The target is an SH3 domain-containing protein from bacteria.

Target sequence: METKSYLVVQAHTSAYPEPITFEKGAPLVIGEKYEGPEDWDDWFFCDTPGQRGGWVPAQLIEVINGTNARARDDYTAKELNVREGDALLGLKILNGWCWCSNPDSSESGWVPLANLRETCP

Starting antibody Fv, numbered sequentially along each chain: VH: EVQLVESGGGLVQPGGSLRLSCAASGFLVEYHVIHWVRQAPGKGLEWVASIDTYEDDISYADSVKGRFTISADTSKNTAYLQMNSLRAEDTAVYYCARQAPPSGLSPLNGNQLNYWGQGTLVTVSS VL: DIQMTQSPSSLSASVGDRVTITCRASQSIDDELAWYQQKPGKAPKLLIYSATTLDSGVPSRFSGSRSGTDFTLTISSLQPEDFATYYCQQYYSNSWTFGQGTKVEIK

This is the structural model for those sequences.
């Protein structure tokens, strides 16, 4: 897994305090596609029993039939609250979002890639 | 794909009862807010009721309180509207609709109705 | 209940015209307002929520704005497919209300 350093150039605050969270193999019900400006895989709104649903990258969805699916891997839609000027480590990118770690707080979560600039360590 | 399909409409006498169904696919009814909205012939939209099974929260318009009951059967992924003591002014097309879920990729709070069924007609006439 | 007063009740316009529909809330509703389009014999379709945000797939000729308790839906260049009735709807309170609708006819 290649890590990269980022500078936050635009703040991001999550307003969804209970992000969908599941383990590999969890049952999913596939809802609407979130259409972004990118030409890559999209996000789908999914429900999973026991919690409110959330947005899931298409790469993590194994379709069984129709709207029934299962998770290909562990996942959380947790977003990281960041302020302009924060320095982050980016661990992976999916569909315009970067899974980041803040070394100062030890918290991790998704940050919109557009809110970040890659830096040299 | 998100879909809502209403059924159970028909002709009923004043004072009668009718039960409407809203079958959902592409989401679990238990974890979403479902609304009923009606439209009398040639008239505008009127909100009727909502149910949030996850939060155990049900609301009714004053015009239907005490006569209508909204419910959900999570095993059938279906919401219902039980209509009792029907009146001529209850004549309408009845829509079920899903409230938009919270999103980390777009505006987060909304009670806007982003998916609607095609409606089922209820006619209350002697 | 929060009343939503919509105007005009109907209008006729030509393809290419700028069309403005207004909706006034009887009290503050913040920005918790949606606009819907309904074509004859069809269910309503969400256009705008949070007063100004276009729903996914809605053409950019549609826009919403707010000034206090006055809300505006604008179609910048009317197209033949925009023939419909438009409704505003507040979702600030648990007792939802719609405006009475604005019918748009295209000549």
């Amino acid at each position: 897994m290649e890590t990269k350093s980022y500078l936050v150039v635009q703040a991001h605050t999550s307003a969804y305090p209970e992000p969908i969270t599941f383990e590999k193999g969890a049952p999913l019900v596939i809802g609407e596609k979130y259409e972004g400006p990118e030409d890559w895989d999209d996000w789908f709104f999914c429900d999973t029993p026991g919690q409110r649903g959330g947005w899931v990258p298409a790469q993590l969805i194994e379709v069984i039939n129709g709207t029934n699916a299962r998770a290909r891997d562990d996942y959380t839609a947790k977003e990281l609250n960041v302020r302009e000027g924060d320095a982050l480590l980016g661990l992976k990118i999916l569909n315009g979002w970067c899974w980041c770690s803040n070394p100062d707080s030890s918290e991790s979560g998704w940050v919109p890639l557009a809110n970040l600039r890659e830096t040299c360590p | 794909e998100v879909q809502l399909v209403e059924s159970g409409g028909g002709l009923v006498q004043p004072g009668g009862s009718l039960r409407l169904s809203c079958a959902a696919s592409g989401f679990l009814v238990e974890y979403h807010v479902i609304h009923w909205v009606r439209q009398a012939p040639g008239k505008g939209l009127e909100w009727v009721a909502s149910i949030d099974t996850y939060e155990d929260d049900i609301s009714y318009a004053d015009s239907v309180k005490g006569r209508f009951t909204i419910s959900a059967d999570t095993s059938k992924n279906t919401a219902y509207l039980q209509m009792n003591s029907l009146r001529a002014e209850d004549t309408a097309v009845y829509y079920c609709a899903r409230q938009a879920p919270p999103s980390g990729l777009s505006p987060l709070n909304g009670n806007q109705l982003n998916y609607w069924g095609q409606g089922t007609l209820v006619t209350v006439s002697s | 209940d929060i009343q939503m007063t919509q105007s005009p009740s109907s209008l006729s316009a030509s393809v290419g015209d700028r069309v403005t529909i207004t909706c006034r809330a009887s009290q503050s509703i913040d920005d918790e307002l949606a606009w819907y389009q309904q074509k004859p014999g069809k269910a309503p379709k969400l256009l705008i929520y949070s007063a100004t945000t276009l729903d996914s797939g809605v053409p950019s000729r549609f826009s919403g704005s707010r000034s206090g308790t006055d809300f505006t839906l604008t179609i910048s260049s009317l197209q033949p497919e925009d023939f419909a009735t438009y409704y505003c709807q507040q979702y600030y309170s648990n007792s939802w209300t719609f405006g009475q609708g604005t019918k748009v006819e295209i000549k």

All structures and outcomes here are computed predictions, with no laboratory measurement behind them.

## Variant 1

Heavy p.Leu28Asn/p.Tyr31Ser changes CDR-H1, where Leu28 rests against target Val29, Asp47 and Pro49, and Tyr31 lies along target Pro49 to Arg52. Swapped into the starting design, the pair impairs predicted binding and is dropped. Both new residues hydrogen-bond to target Asp47, but the binder shifts and heavy His32 loses its own bond there. Small polar groups probably cannot replace the lost packing.

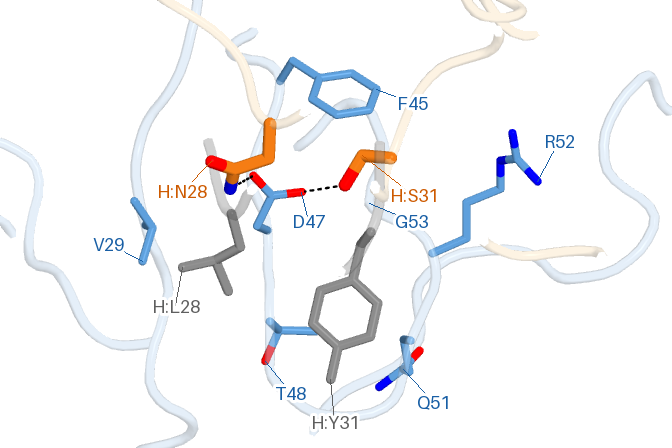
Heavy p.Leu28Asn/p.Tyr31Ser, old side chains gray and new ones orange, with target Val29, Phe45, Asp47 and Arg52 in blue. Throughout, dashed lines are the polar contacts of just the one model drawn; some don't hold up in repeat predictions, and the text doesn't count them.

## Variant 2

Heavy p.Asn114Lys/light p.Ser56Asn alters CDR-H3 and CDR-L2 residues that graze target Glu32 and Glu35, respectively. Introduced into this binder, it has essentially no effect on predicted binding and is not kept. Light Asn56 settles against target Glu35, while heavy Lys114 finds no lasting partner, suggesting peripheral positions.

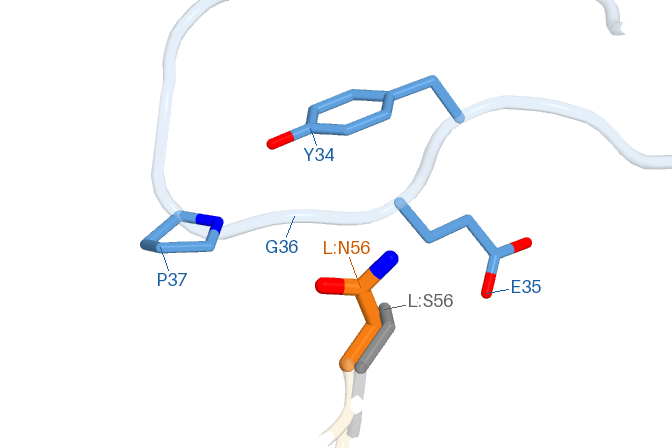
Light p.Ser56Asn beside target Tyr34 to Pro37.

## Variant 3

Heavy p.Asp52Val/p.Tyr54Asn replaces two CDR-H2 residues that hold target Arg52, by a salt bridge and by packing. Following these substitutions, predicted binding is greatly reduced, and they are dropped. No reliable complex emerges, so new contacts are unknown. Removing both a countercharge and an aromatic neighbour from the arginine is a plausible cause.

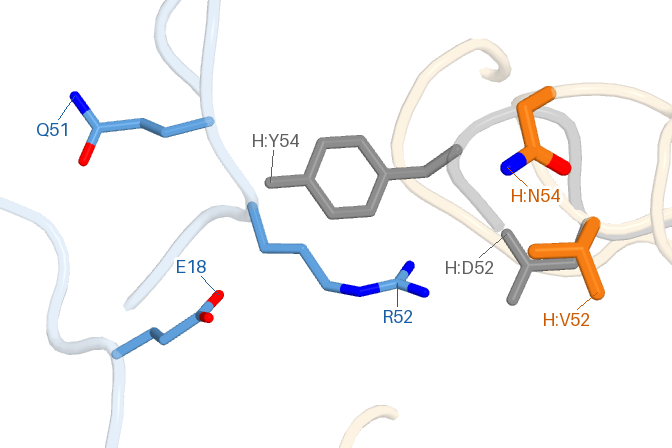
Heavy p.Asp52Val/p.Tyr54Asn laid onto the earlier pose, with target Glu18, Gln51 and Arg52.

## Variant 4

Heavy p.Leu28Val/p.Tyr31Phe shortens the leucine touching target Val29 and removes the hydroxyl that bonds to the target Gly50 backbone. Swapped into the working design, the change severely impairs modelled binding and is discarded. The binder cannot be placed with confidence. Hydrophobicity alone seems insufficient: the leucine's reach, the hydroxyl or both may matter.

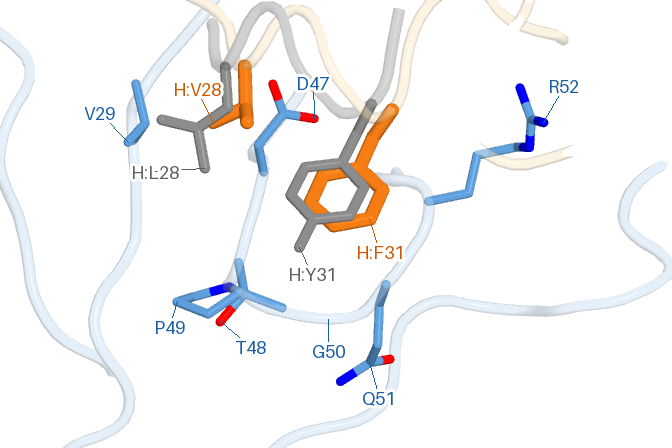
Heavy p.Leu28Val/p.Tyr31Phe with target Val29 and Asp47 to Arg52.

## Variant 5

Heavy p.Gly104Leu/p.Ser106Phe enlarges two CDR-H3 residues, the first skimming target Trp55, Glu79 and Trp97, the second target Tyr34. In this binder, the pair has little effect on predicted binding and is not retained. Heavy Leu104 nestles among target Trp40, Trp43, Trp55 and Trp97, while heavy Phe106 makes no persistent contact. The contacts do not explain why extra packing brings no gain.

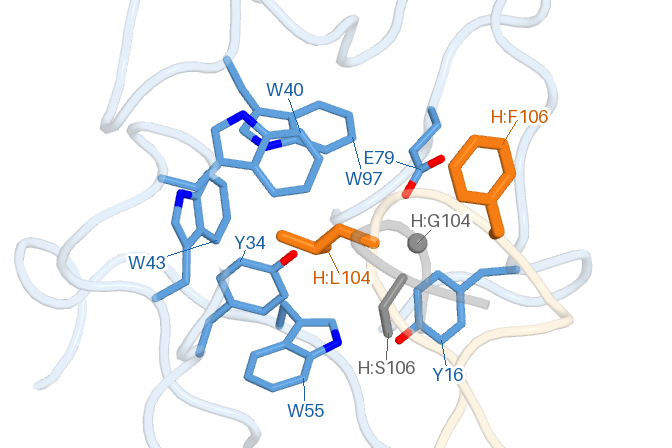
Heavy p.Gly104Leu/p.Ser106Phe with target Tyr34, Trp40, Trp43, Trp55 and Trp97.

## Variant 6

Heavy p.Tyr31Asp/light p.Ser56Thr replaces the tyrosine lining target Pro49 to Arg52 and the serine brushing target Glu35. After this change, predicted binding is reduced, so the working design stands. Light Thr56 bonds to the target Glu35 backbone, but heavy Asp31 sits near target Asp47. The pose moves, and heavy Leu28 loses contacts. Repulsion between the acids may compound the loss of the ring.

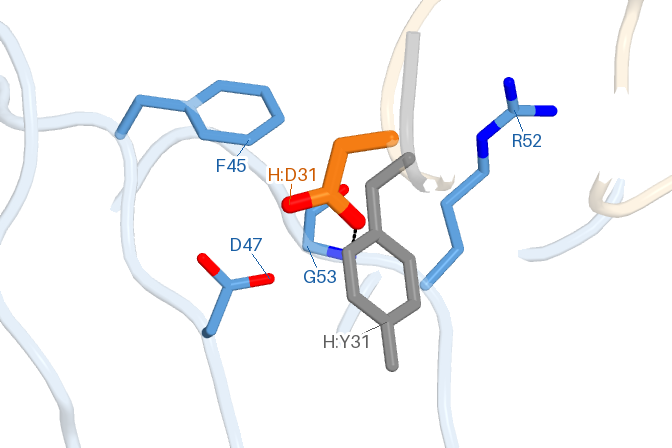
Heavy p.Tyr31Asp with target Phe45, Asp47 and Arg52, the old binder laid onto the new pose.

## Variant 7

Heavy p.Pro107Gly/p.Leu113Arg changes two CDR-H3 residues with no stable hold on the target. Swapped in, the pair boosts predicted binding and joins the working design. Heavy Gly107 only brushes target Glu79 and Trp97, and heavy Arg113 has no regular partner. The binder shifts, and heavy Ser103 loses its bond to target Trp55. Contacts do not explain the gain, though glycine might let the loop settle differently.

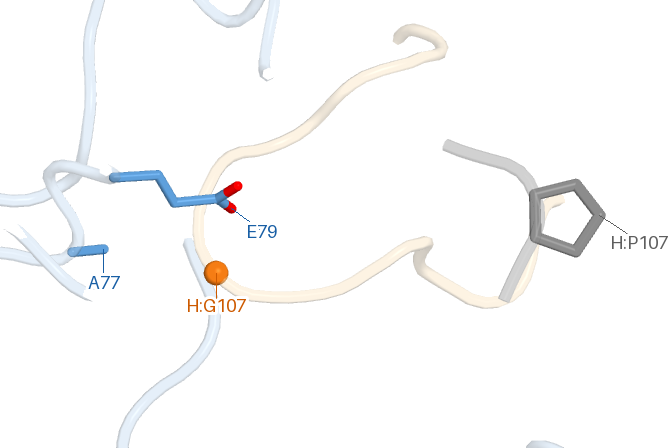
Heavy p.Pro107Gly with target Ala77 and Glu79, the old binder superposed on the new pose.

## Variant 8

Heavy p.His32Tyr/p.Asp52Gly replaces the CDR-H1 histidine, which touches target Phe45 and hydrogen-bonds to target Asp47, and the aspartate paired with target Arg52. Introduced together, the substitutions sharply impair predicted binding and are dropped. There is no dependable placement to inspect. Crowding by tyrosine or loss of either polar link could be responsible.

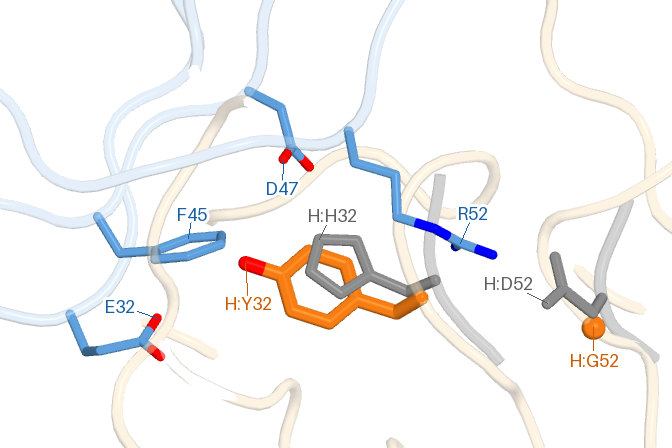
Heavy p.His32Tyr/p.Asp52Gly laid onto the earlier pose, with target Phe45, Asp47 and Arg52.

## Variant 9

Heavy p.Gly104Ser/light p.Glu32Tyr alters CDR-H3 and CDR-L1 positions that currently lack consistent target contacts. Following the change, predicted binding is about the same, and neither substitution is kept. Heavy Ser104 meets target Tyr16 and heavy Ser106 bonds to the target Thr13 backbone, while light Tyr32 stays unengaged. These additions apparently bring little net benefit.

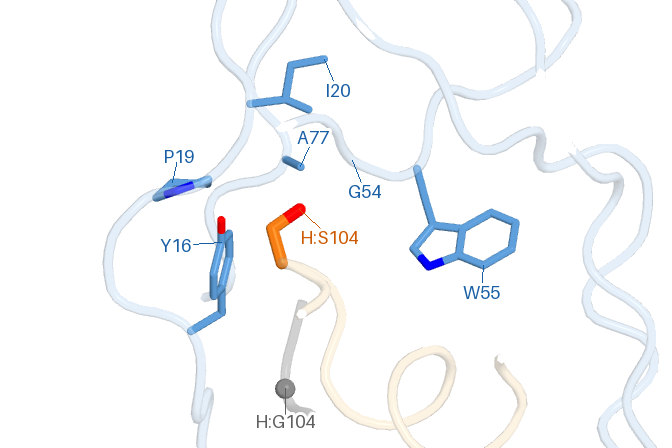
Heavy p.Gly104Ser with target Tyr16, Pro19 and Trp55, the old binder laid onto the new pose.

## Variant 10

Heavy p.Pro101Arg/p.Gly104Val replaces a CDR-H3 proline resting on target Phe45 and the unengaged glycine. Swapped into the working design, it greatly impairs computed binding and is discarded. Heavy Arg101 still touches target Phe45, but heavy His32 no longer does, and heavy Val104 merely grazes target Trp55 and Glu79. Losing proline's rigidity or adding a branched valine may distort the loop.

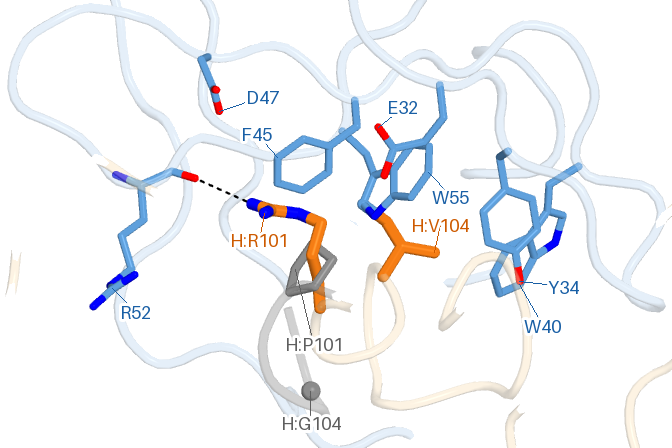
Heavy p.Pro101Arg/p.Gly104Val with target Phe45 and Trp55, the old binder superposed on the new pose.

## Variant 11

Heavy p.Pro102Tyr/p.Gly104Ser changes two CDR-H3 residues without firm contacts in the working design. Introduced into this binder, the pair improves predicted binding and is carried forward. Heavy Tyr102 lies against target Tyr16, and heavy Ser104 against target Pro19 and Ala77. Heavy Ser106 and Asn109 gain hydrogen bonds to target Glu79 and Trp55, respectively, suggesting a better seated loop. The same serine substitution accompanies no gain in variant 9, so the tyrosine or the combination may matter.

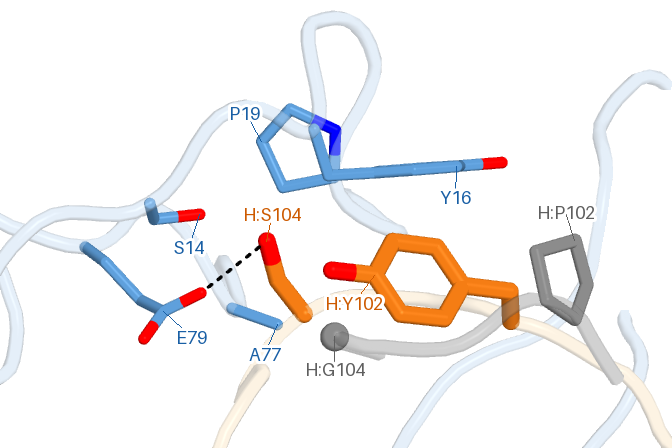
Heavy p.Pro102Tyr/p.Gly104Ser with target Tyr16, Pro19 and Ala77, the old binder laid onto the new pose.

## Variant 12

Heavy p.Ser104Gly/p.Ser106Asn replaces one serine touching target Pro19 and Ala77 and another bonded to target Glu79 through backbone and side chain. Following these substitutions, modelled binding is reduced, so both serines stay. Heavy Gly104 disengages, and heavy Asn106 only skims target His12 and Trp97. Together, the serines probably help anchor the loop.

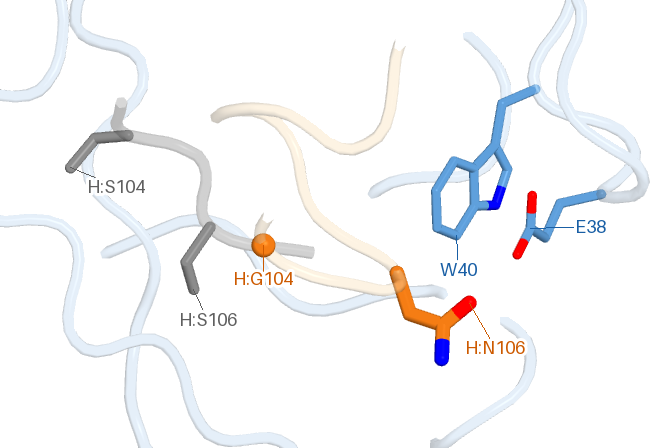
Heavy p.Ser104Gly/p.Ser106Asn with target Glu38 and Trp40, the old binder superposed on the new pose.

## Variant 13

Heavy p.Gly26Leu/p.Tyr102Ala changes a CDR-H1 glycine lightly touching target Val29 to Gly31 and Thr67, and the tyrosine against target Tyr16. Swapped in, the pair impairs predicted binding and is dropped. Heavy Leu26 leans on target Thr67 and heavy Ala102 still reaches target Tyr16, but heavy Val2, Leu28 and Tyr31 each lose some packing. A displaced CDR-H1 or the missing ring could account for this.

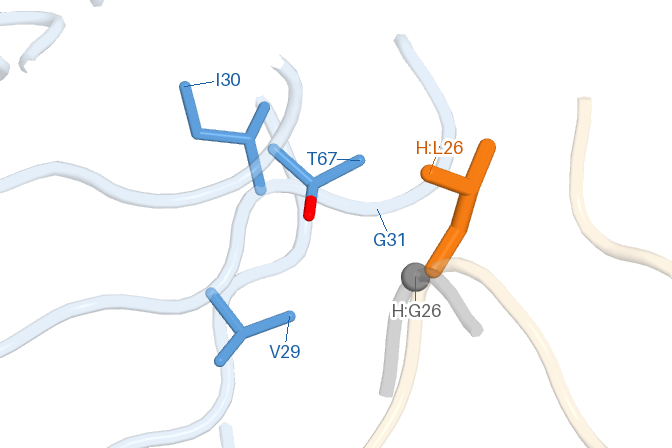
Heavy p.Gly26Leu with target Val29, Ile30, Gly31 and Thr67.

## Variant 14

Heavy p.Tyr102Arg/p.Leu105Gln replaces the partner of target Tyr16 and a CDR-H3 leucine set among target Trp43, Glu79, Trp97 and Trp110. Introduced into the working design, it impairs expected binding and is not kept. Heavy Arg102 has no lasting contact, while heavy Gln105 moves to target Trp55 and Ala77, bonding to the former's backbone. These aromatic surfaces probably prefer less polar partners.

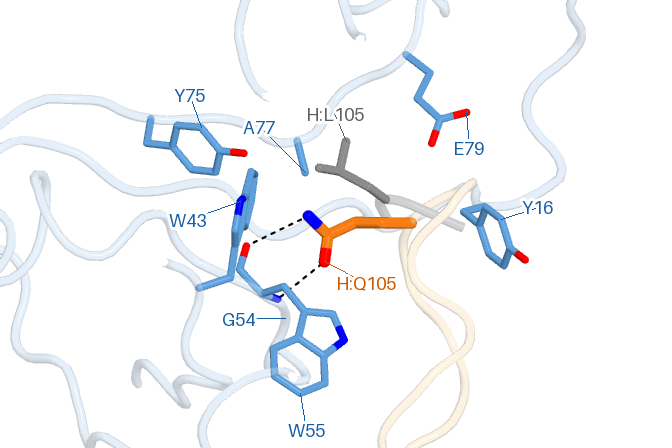
Heavy p.Leu105Gln with target Trp43, Trp55, Ala77 and Glu79.

## Variant 15

Heavy p.Tyr31Lys/light p.Ser56Arg replaces the tyrosine spanning target Pro49 to Arg52 and the serine skimming target Glu35. Following the change, predicted binding is greatly reduced, and the pair is discarded. Light Arg56 forms a salt bridge with target Glu35, but heavy Lys31, now against target Asp47 and Arg52, leaves target Pro49 and Gly50. The new charge pair apparently cannot offset the loss of tyrosine's fit.

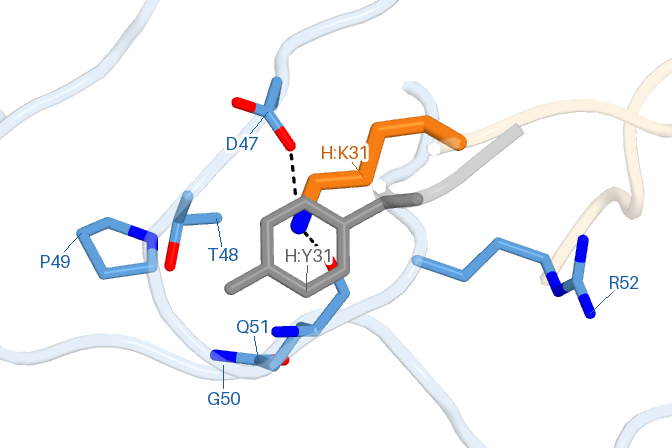
Heavy p.Tyr31Lys with target Asp47 to Arg52.

## The final design

The best design carries heavy p.Pro102Tyr/p.Gly104Ser/p.Pro107Gly/p.Leu113Arg, from variants 7 and 11. It is predicted to bind far better than the start, with a confidently modelled interface.

Final sequence: VH: EVQLVESGGGLVQPGGSLRLSCAASGFLVEYHVIHWVRQAPGKGLEWVASIDTYEDDISYADSVKGRFTISADTSKNTAYLQMNSLRAEDTAVYYCARQAPYSSLSGLNGNQRNYWGQGTLVTVSS VL: DIQMTQSPSSLSASVGDRVTITCRASQSIDDELAWYQQKPGKAPKLLIYSATTLDSGVPSRFSGSRSGTDFTLTISSLQPEDFATYYCQQYYSNSWTFGQGTKVEIK

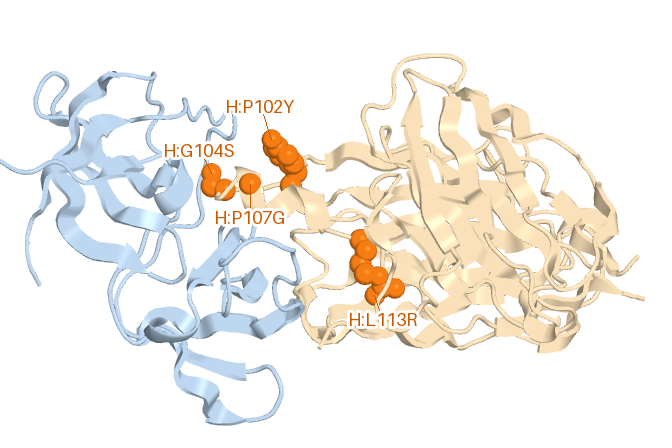
The final complex, target pale blue and binder pale orange, with side chains that differ from the start as orange spheres.

## What the predictions favor

The heavy chain carries the modelled interface, although paired substitutions leave each residue's share uncertain. Along target Phe45 to Arg52, the predictions favor hydrophobic heavy Leu28, the ring and hydroxyl of heavy Tyr31, hydrogen-bonding heavy His32 and compact heavy Pro101. Target Arg52 takes acidic heavy Asp52 and Glu55 plus aromatic heavy Tyr54, while target Glu32 pairs with heavy Arg98.

Further along heavy CDR-H3, they favor an aromatic residue at 102 for target Tyr16, small serines at 104 and 106, leucines at 105 and 108 against the target tryptophans, and Gly107 together with Arg113.

They argue against replacing heavy Tyr31, even with phenylalanine, stripping partners from target Arg52, putting an acid beside target Asp47, or making heavy Leu105 polar. Extra contacts alone are no assurance of better predicted binding, especially when these anchors are disturbed.